Reading a nanobody interface with a MarR family regulator

The target is a MarR family transcriptional regulator from Rhodospirillales. The site is mostly helical, taking in its Glu48, His52, Leu53, Lys64, Arg140 and Leu144, along with a loop from Gly54 to Leu56. Every structure and every gain or loss in binding here comes from computation, not measurement.

Target sequence: MFGVEDEATEAAVRAYVKLMRASHAVLARTQARLAAAGLTHVQLGVLEALLHLGPLTQRDLTRKLLTSPGNLTDVIDKLARRGLVERVQCPEDRRSVRVVLTADGRRFIEELFPRHAGDIAAAMGGLDGKDLAALDALLRRLGLAAAGD

Starting nanobody: QVQLQESGGGLVQAGGSLRLSCAASGRTSSLYIMGWFRQAPGKEREFVATISLISGYTYYTDSVKGRFTISRDNAKNTVYLQMNSLKPDDTAVYYCAALDELGYLLKSQGSYDYWGQGTQVTVSS

Predicted complex (target, then binder):
């Protein structure tokens, strides 16, 4: 007991702890394939965003995917040194630089993604389809509320 | 809350063209992707095309590549599907879909949070 006297606060703290522990466990179960591919989860996130959304500025990536300041430049630099992404000048605004998947980067993520999705499915396998749908709905609601939407 | 309204469906002869529109209203600034799915009688809803509202990047299912073009007008919060060289197999209810959250399964209907009511496209031989 954390010395909290309000039942609503206690319930929120219990749920928070389980959310954090479950997230950590799932990420750990999916780490081996990413590590073998030489990727961190943040690097994978950048590749995924570029795959789905197309070319994005570094600001787009920060705002839409990662939300945290700081190390995104280093993440992109590391991916660029591997030839998976590159920076290109935006035709519509010459001062704007976009990050794009290279042909090698696209091939890389397209080959990796189905295997990674399988790892996620296995890690989430303790829940059946009904429970996964319920979890999805709850997490979406929580995420929207926490983000101030 | 985002609302999607399709228009432009109808009856057309094989080889003809139609242009579908999907107007988005409400909290549209949160959207990343808009796109189209279709459902033929007795079949599951299938992915047709998407467009990134951020970059304009597009994806198409193989059976429509070269014939369909998805485009956007961000000022009007509207996405279009230009359908050329229509075939009887393209007959379906076409649904506009949108999402405000990234996921790995962009071609899965389950990834989309917002849907229109659908518009019927019928291609006669």
């Amino acid at each position: 007991m954390f010395g909290v006297e309000d039942e609503a606060t206690e319930a929120a703290v219990r749920a928070y702890v389980k959310l954090m522990r479950a997230s950590h466990a799932v990420l750990a179960r999916t780490q081996a394939r990413l590590a073998a591919a030489g990727l961190t989860h943040v690097q994978l996130g950048v590749l995924e965003a570029l795959l789905h959304l197309g070319p994005l500025t570094q600001r787009d990536l920060t705002r839409k995917l990662l939300t945290s300041p700081g190390n995104l430049t280093d993440v992109i630099d590391k991916l660029a040194r591997r030839g998976l992404v590159e920076r290109v000048q935006c035709p519509e605004d010459r001062r704007s630089v976009r990050v794009v998947l290279t042909a090698d980067g696209r091939r890389f993520i397209e080959e990796l993604f189905p295997r990674h999705a399988g790892d996620i499915a296995a890690a989430m396998g303790g829940l059946d389809g009904k429970d996964l749908a319920a979890l999805d709905a709850l997490l979406r609601r929580l995420g929207l509320a926490a983000a101030g939407d | 809350q985002v609302q999607l309204q399709e228009s432009g469906g109808g009856l057309v002869q094989a080889g003809g063209s139609l242009r579908l529109s999907c107007a988005a209203s409400g909290r549209t600034s949160s959207l990343y992707i808009m796109g189209w799915f279709r459902q033929a009688p007795g079949k599951e809803r299938e992915f047709v095309a998407t467009i990134s509202l951020i970059s304009g990047y597009t994806y198409y299912t193989d059976s429509v590549k070269g014939r369909f073009t998805i485009s956007r007008d961000n000022a009007k919060n509207t996405v279009y599907l230009q359908m050329n060289s229509l075939k009887p197999d393209d007959t379906a209810v076409y649904y506009c879909a949108a999402l405000d959250e990234l996921g790995y399964l962009l071609k899965s209907q389950g990834s989309y949070d917002y849907w229109g009511q659908g518009t019927q496209v019928t291609v006669s031989s």

Numbering is sequential along each chain, with no antibody scheme. All changes are in the binder, and each round is compared with the working design, the best so far.

Q: We begin with Ile54Pro/Tyr59Gln/Glu101Leu/Leu102Phe. In CDR2, Ile54 touches target Leu56 and Lys64, and Tyr59 hydrogen-bonds to target Leu51 and Arg106. In CDR3, Glu101 pairs with target Arg140, and Leu102 touches target Ala49 and Leu53. How is recognition predicted to respond?

A: It improves, and this becomes the working design. The binder resettles: Phe102 lies against target Leu66, Arg140, Gly143 and Leu144, while Leu101 contacts target Lys64 and bonds to it through the backbone. Pro54 keeps target Leu56, and Gln59 only grazes target His52. Burying the aromatic ring may outweigh the lost polar contacts, though no change is isolated.

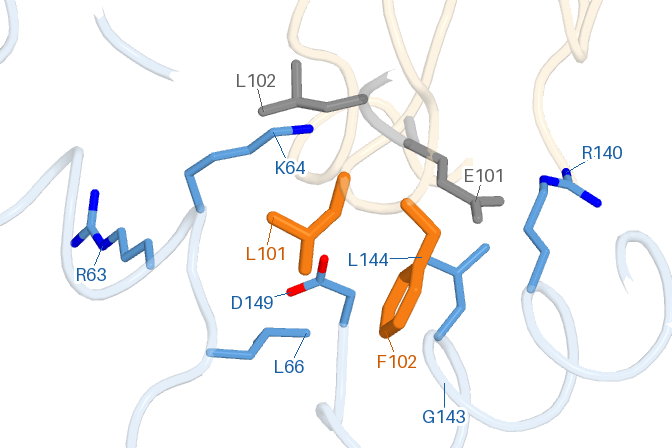
Leu102Phe and Glu101Leu near target Lys64, Leu66 and Leu144, with old side chains gray, new ones orange and target residues blue. These views use one predicted model apiece and draw its polar contacts as dashes; the description keeps to bonds found in a majority of the models.

Q: Is Ser30Gly/Ser55Tyr/Tyr57Leu/Leu101Phe a predicted upgrade or downgrade? Ser30 touches target Asp149, Ser55 bonds to the target's Leu53 backbone, Tyr57 covers target Leu53 and Gly54, and Leu101 meets target Lys64.

A: A large downgrade. Phe101 adds target Arg63, but Gly30 loses contact, Tyr55 gives up the hydrogen bond, and Leu57 keeps only target Leu53. The binder's hold on target Arg140 also thins. Lost polar anchoring is a plausible cause.

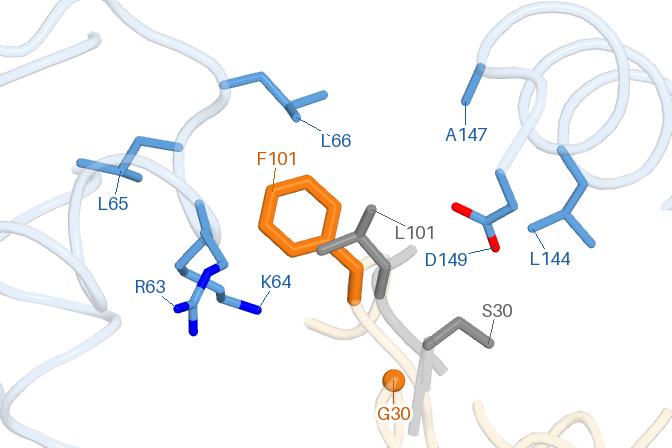
Leu101Phe and Ser30Gly with target Arg63, Lys64 and Asp149.

Q: Suppose someone swaps in Ser52Leu. This CDR2 serine sits against target Leu53 and hydrogen-bonds to its backbone. Would that be a predicted upgrade?

A: No, a steep downgrade, with no reliable model of the complex. Leucine has no hydroxyl for that bond and probably needs more room.

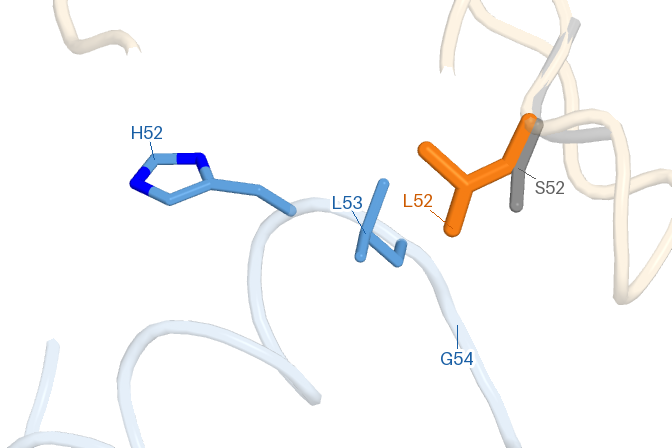
Ser52Leu overlaid on the earlier pose, beside target His52, Leu53 and Gly54.

Q: How does Tyr57Ala, removing the ring that covers target Leu53 and Gly54, alter modelled recognition?

A: It is about unchanged, so Tyr57 stays. Alanine merely brushes those residues, and binder Arg27 picks up target Asp149. The ring apparently contributes little.

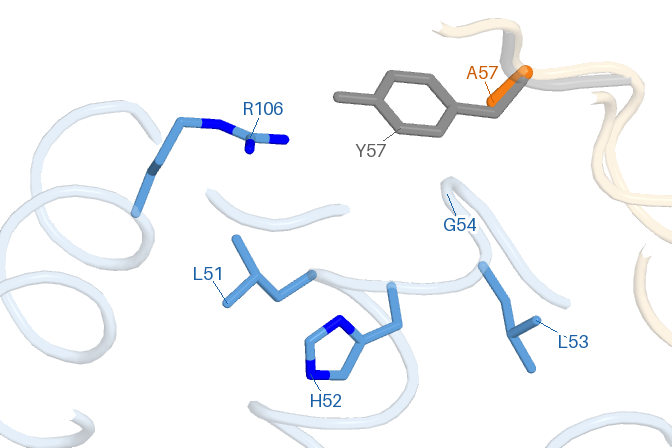
Tyr57Ala beside target Leu53 and Gly54.

Q: Is Ser52Gly/Ser55Leu/Tyr57Asp/Tyr104His an expected upgrade or downgrade? Both serines bond to the target's Leu53 backbone, Tyr57 lies alongside, and Tyr104 in CDR3 touches target Phe113.

A: A major downgrade, and the binder cannot be placed with confidence. Removing both hydroxyls may unfasten CDR2, but the other changes could share the blame.

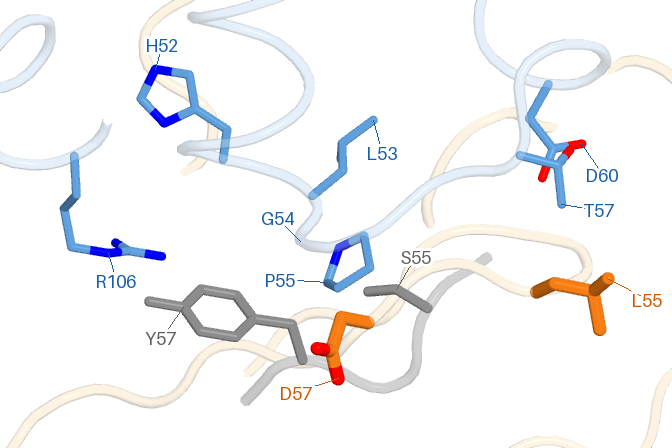
Tyr57Asp and Ser55Leu near target Leu53, Gly54 and Pro55.

Q: Suppose we try Pro54Gly, where proline rests on target Leu56. Would predicted binding benefit?

A: No, it falls sharply. The binder moves, Gly54 skims target Thr57, Asp60 and Cys90, and both serines lose their bonds to target Leu53. Glycine's flexibility and lack of a side chain probably let the loop slip.

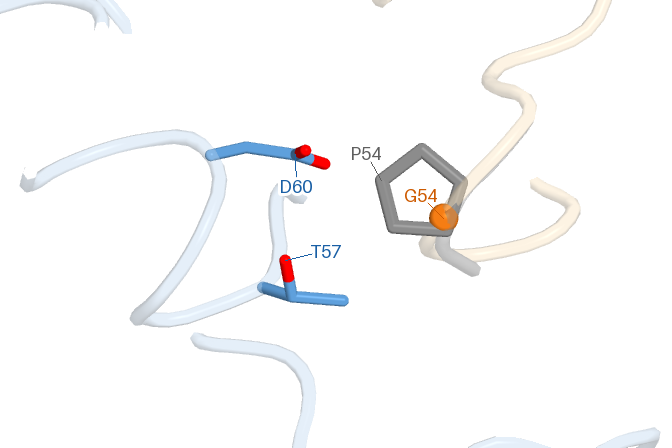
Pro54Gly, with the old binder overlaid on the new pose, near target Thr57 and Asp60.

Q: Ile33 in CDR1 leans on target Leu53. What does Ile33Val do to computed recognition?

A: Very little, and the working design stands. The shorter valine hardly reaches that leucine, suggesting that this contact is dispensable.

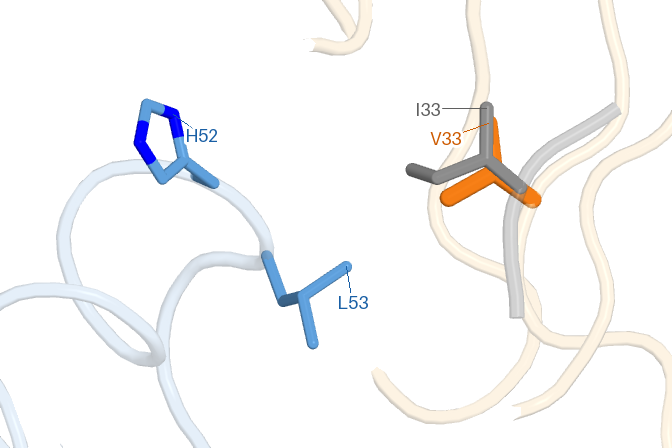
Ile33Val beside target His52 and Leu53.

Q: Is Ser55Asp/Tyr57Asn/Asp100Arg/Phe102Leu a modelled step up or down? Ser55 and Tyr57 hold target Leu53, Asp100 forms a salt bridge with target Arg140, and Phe102 occupies the patch around target Leu144.

A: A long step down, with no dependable placement. Arg100 could repel the target's arginine, while the other changes disturb a hydrogen bond and a nonpolar contact. We cannot separate these effects.

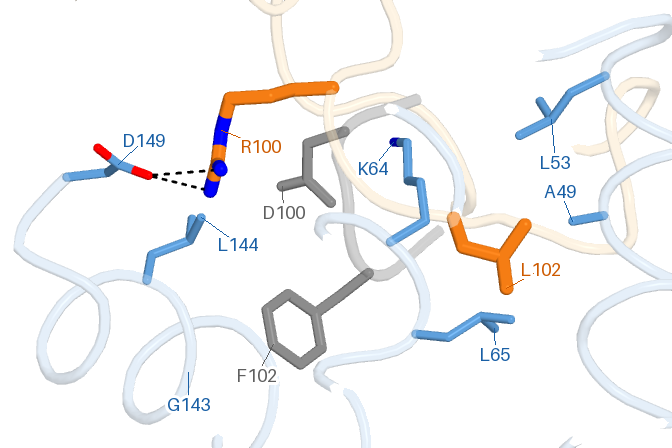
Asp100Arg and Phe102Leu near target Leu53, Lys64 and Leu144.

Q: Suppose we make Gln59Tyr/Phe102Leu/Lys107Tyr/Gly110Tyr. Gln59 grazes target His52, Phe102 lies between target Leu66 and Leu144, and Lys107 and Gly110 have no lasting target partner. Is an upgrade expected?

A: No, a large downgrade, again without a trustworthy complex. Tyr59 and Leu102 are starting residues, but may no longer suit the altered interface. The new CDR3 tyrosines could also distort that loop.

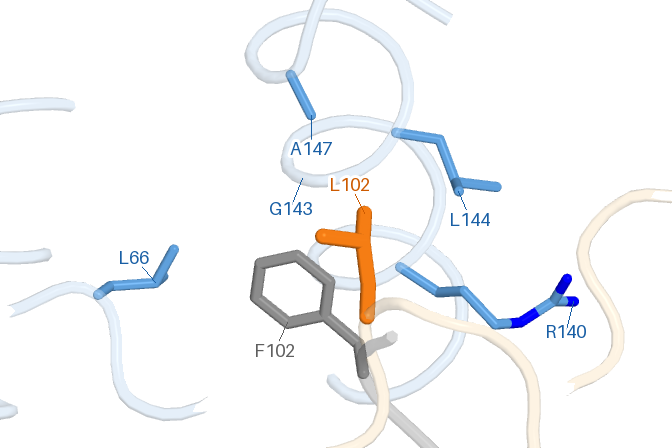
Phe102Leu with target Leu66, Arg140 and Leu144.

Q: How does Tyr57Thr, again replacing the ring over target Leu53 and Gly54, affect predicted recognition?

A: It stays roughly level, and we keep tyrosine. Threonine lightly touches target Leu53, Gly54 and Pro55. Like alanine, it suggests that bulk is optional here.

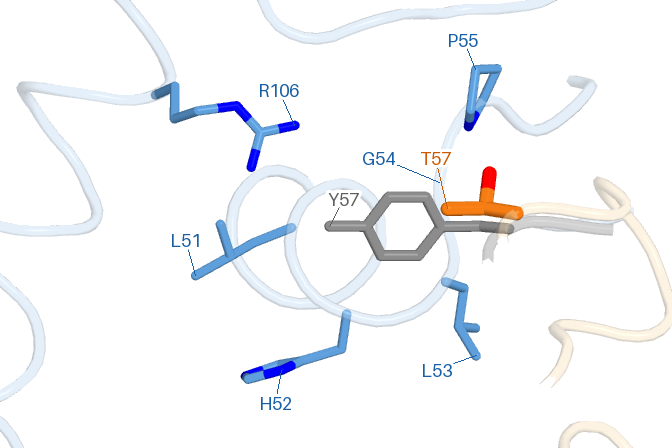
Tyr57Thr beside target Leu53, Gly54 and Pro55.

Q: Ser52Gln puts a longer polar side chain where serine bonds to the target's Leu53 backbone. Is that a computed upgrade or downgrade?

A: A severe downgrade. Glutamine makes only glancing contacts as the binder shifts, Tyr32 and Ile33 leave target Leu53, and Pro54 leaves target Leu56. Polarity alone seems insufficient, and length probably matters too.

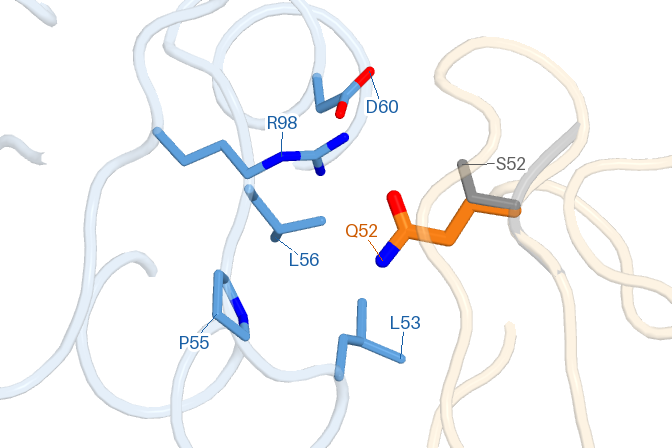
Ser52Gln, with the old binder overlaid on the new pose, near target Leu53, Leu56 and Asp60.

Q: Suppose someone introduces Leu105Asp in CDR3, where leucine rests against target His52. Would predicted binding gain?

A: Yes, and Asp105 joins the working design. It makes only faint contact with the histidine, so the contacts do not explain the gain. Aspartate may simply suit a partly exposed position.

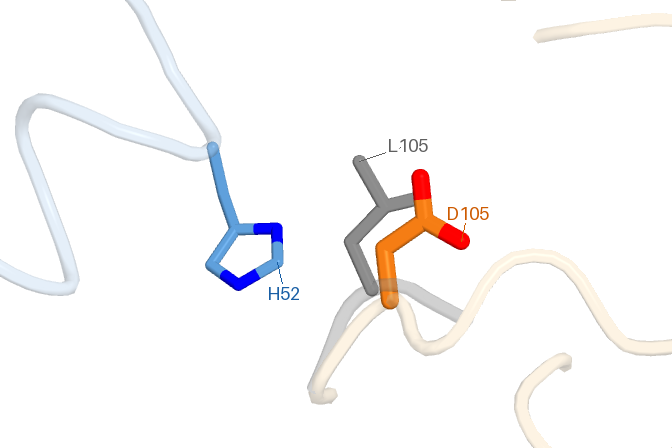
Leu105Asp beside target His52.

Q: Asp100 pairs with target Arg140 and touches target Leu144. How does Asp100Gly alter modelled recognition?

A: It worsens greatly. The salt bridge disappears, the Gly100 backbone bonds to target Lys64, and the binder shifts, pulling Ser52 off target Leu53. In this setting, aspartate seems to hold CDR3 in position.

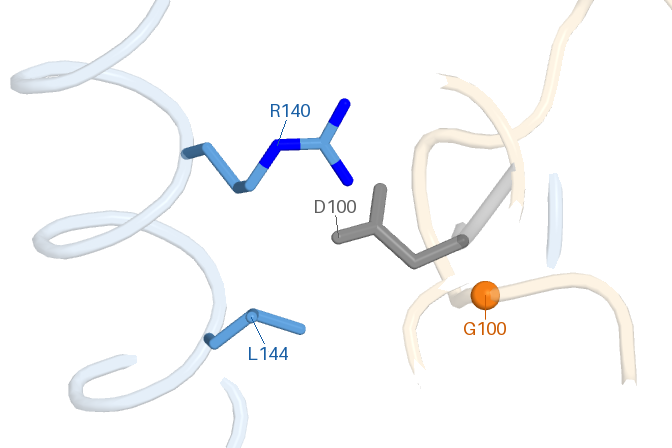
Asp100Gly with target Arg140 and Leu144.

Q: Is Ser30Ala/Tyr32Phe/Pro54Ser/Tyr104Arg a predicted upgrade or downgrade? Ser30 brushes target Arg63, Tyr32 touches target Leu53 and Lys64, Pro54 meets target Leu56, and Tyr104 bonds to target His52 and touches target Phe113.

A: A downgrade. Arg104 gains a salt bridge with target Glu48, and Ser54 and Phe32 reach target Asp60. Yet Ser52 and Ser55 lose their bonds to target Leu53, which the new contacts apparently cannot repay.

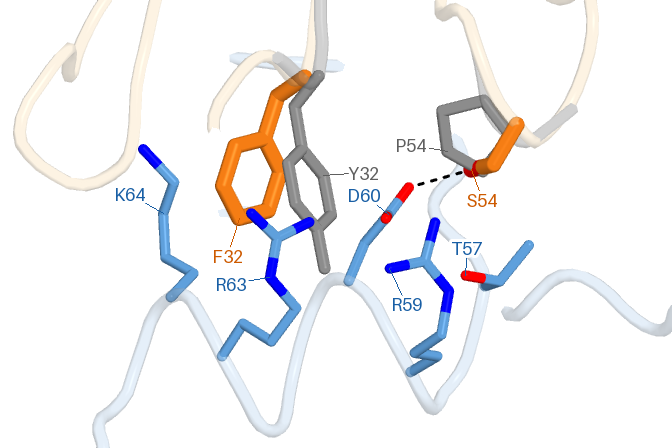
Tyr32Phe and Pro54Ser, with the old binder overlaid on the new pose, near target Asp60, Arg63 and Lys64.

Q: Suppose we choose Tyr32Ala/Asp100Glu/Phe102Tyr/Asp113Asn. Tyr32 touches target Leu53 and Lys64, both aspartates pair with target Arg140, and Phe102 sits by target Leu66 and Leu144. Should we expect an upgrade?

A: No, a heavy predicted loss. Glu100 preserves its salt bridge, but Asn113 cannot, and Ala32 makes little contact. Tyr102 relocates toward target Glu48 and His52, and the binder's Leu101 and Gly103 release target Lys64. Perhaps the nonpolar patch disfavors the added hydroxyl.

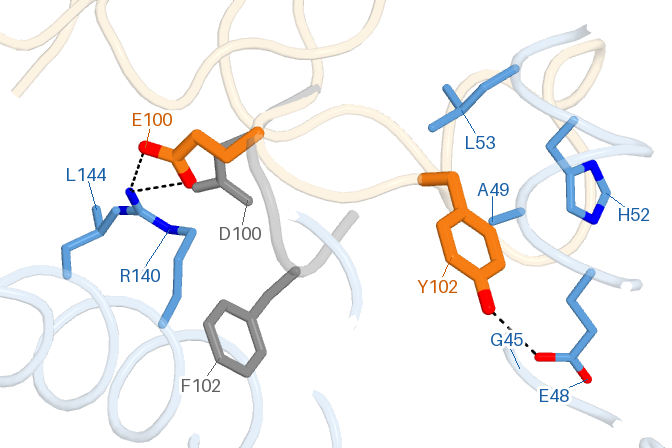
Phe102Tyr and Asp100Glu, with the old binder overlaid on the new pose, near target Glu48, His52 and Arg140.

Q: Consider Tyr32Gln/Ile33Ala/Leu99Glu/Asp100Gly. Tyr32 touches target Leu53 and Lys64, Ile33 touches target Leu53, Leu99 has no regular partner, and Asp100 pairs with target Arg140. How does computed recognition respond?

A: It improves, and all four changes enter the working design. Glu99 forms a salt bridge with target Lys64, Gln32 keeps target Leu53, and Ala33 and Gly100 make scant contact. Phe102 trades target Arg140 for Ala147. The new charge pair may compensate for Asp100Gly, so costly alone, although nothing isolates its contribution.

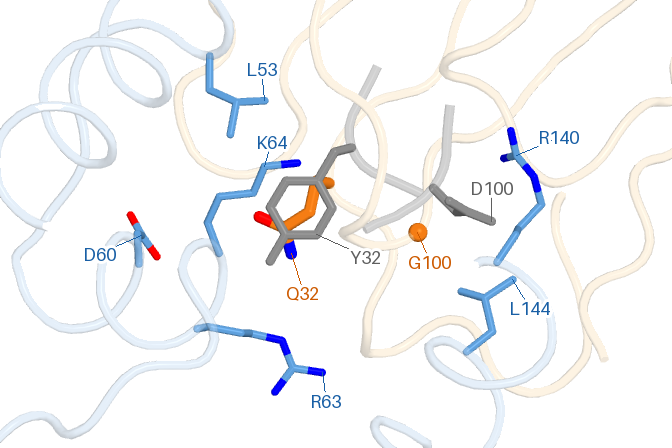
Tyr32Gln and Asp100Gly with target Leu53, Lys64 and Arg140.

Q: Is Arg27Ala/Ser30Thr/Gly100Lys/Leu101His a modelled upgrade or downgrade? Arg27 skims target Asp149, Ser30 has no settled contact, Gly100 grazes target Leu144, and Leu101 lies along target Arg63 and Lys64.

A: A downgrade. Thr30 and His101 hydrogen-bond to target Asp149, and Lys100 reaches it too. Meanwhile, Phe102 loses target Ala147 and Asp113 sits less closely against target Arg140. Bonds to the target's exposed end may be worth less than that packing.

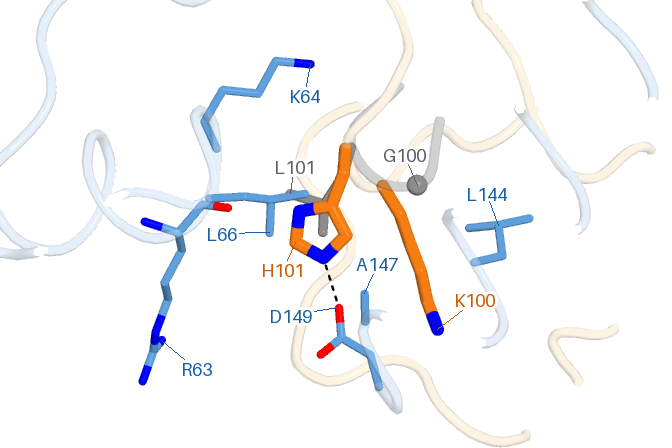
Leu101His and Gly100Lys near target Arg63, Leu144 and Asp149.

Q: Suppose someone tries Ser52Phe, putting a ring where serine bonds to the target's Leu53 backbone. Would that be a predicted upgrade?

A: No, a large downgrade. Phenylalanine contacts target Leu53 and Leu56, but the hydrogen bond is gone, Ser55 loses its own, and Pro54 leaves target Leu56. The ring probably crowds out its neighbors.

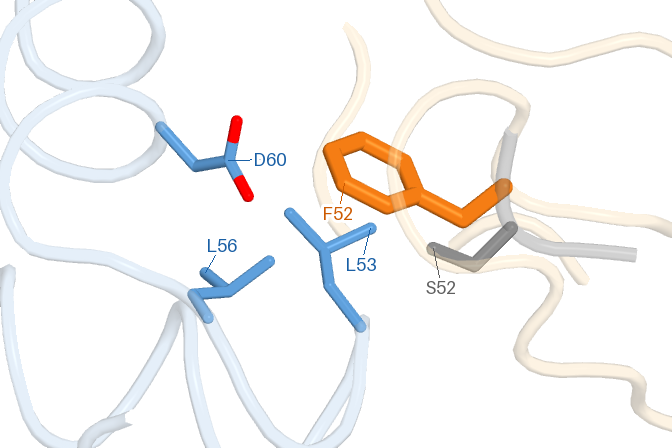
Ser52Phe beside target Leu53, Leu56 and Asp60.

The best design combines Ile54Pro/Tyr59Gln/Glu101Leu/Leu102Phe, Leu105Asp and Tyr32Gln/Ile33Ala/Leu99Glu/Asp100Gly. It is predicted to bind far better than the start, with a confidently modelled interface.

Final sequence: QVQLQESGGGLVQAGGSLRLSCAASGRTSSLQAMGWFRQAPGKEREFVATISLPSGYTQYTDSVKGRFTISRDNAKNTVYLQMNSLKPDDTAVYYCAAEGLFGYDLKSQGSYDYWGQGTQVTVSS

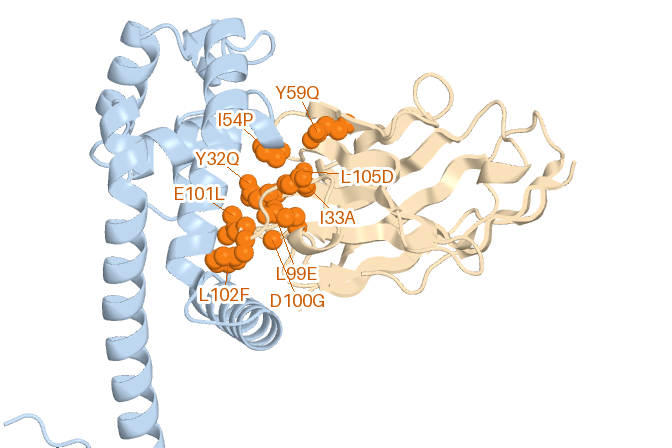
The final complex, with target pale blue, binder pale orange and side chains that differ from the start as orange spheres.

So what does this target want? In CDR2, the predictions favor small hydroxyl side chains, Ser52 and Ser55, bonding to the target's Leu53 backbone, with Pro54 against target Leu56. The evidence is clearest for Ser52, where leucine, glutamine and phenylalanine each fare far worse alone.

In CDR3, they favor nonpolar Phe102 among target Leu66, Gly143, Leu144 and Ala147, with Leu101 along target Arg63 and Lys64. Acidic side chains meet the target's positive charges, Glu99 at Lys64 and Asp113 at Arg140, while Tyr104, Asp105 and Leu106 surround target His52. Apart from Asp105, these preferences rest on contacts and combined changes.

Binder positions 33 and 57 tolerate smaller residues. The predictions argue against bulk at binder position 52, glycine at 54, removing Asp100 with nothing to compensate, and gaining new contacts at the expense of the serine bonds to the target's backbone.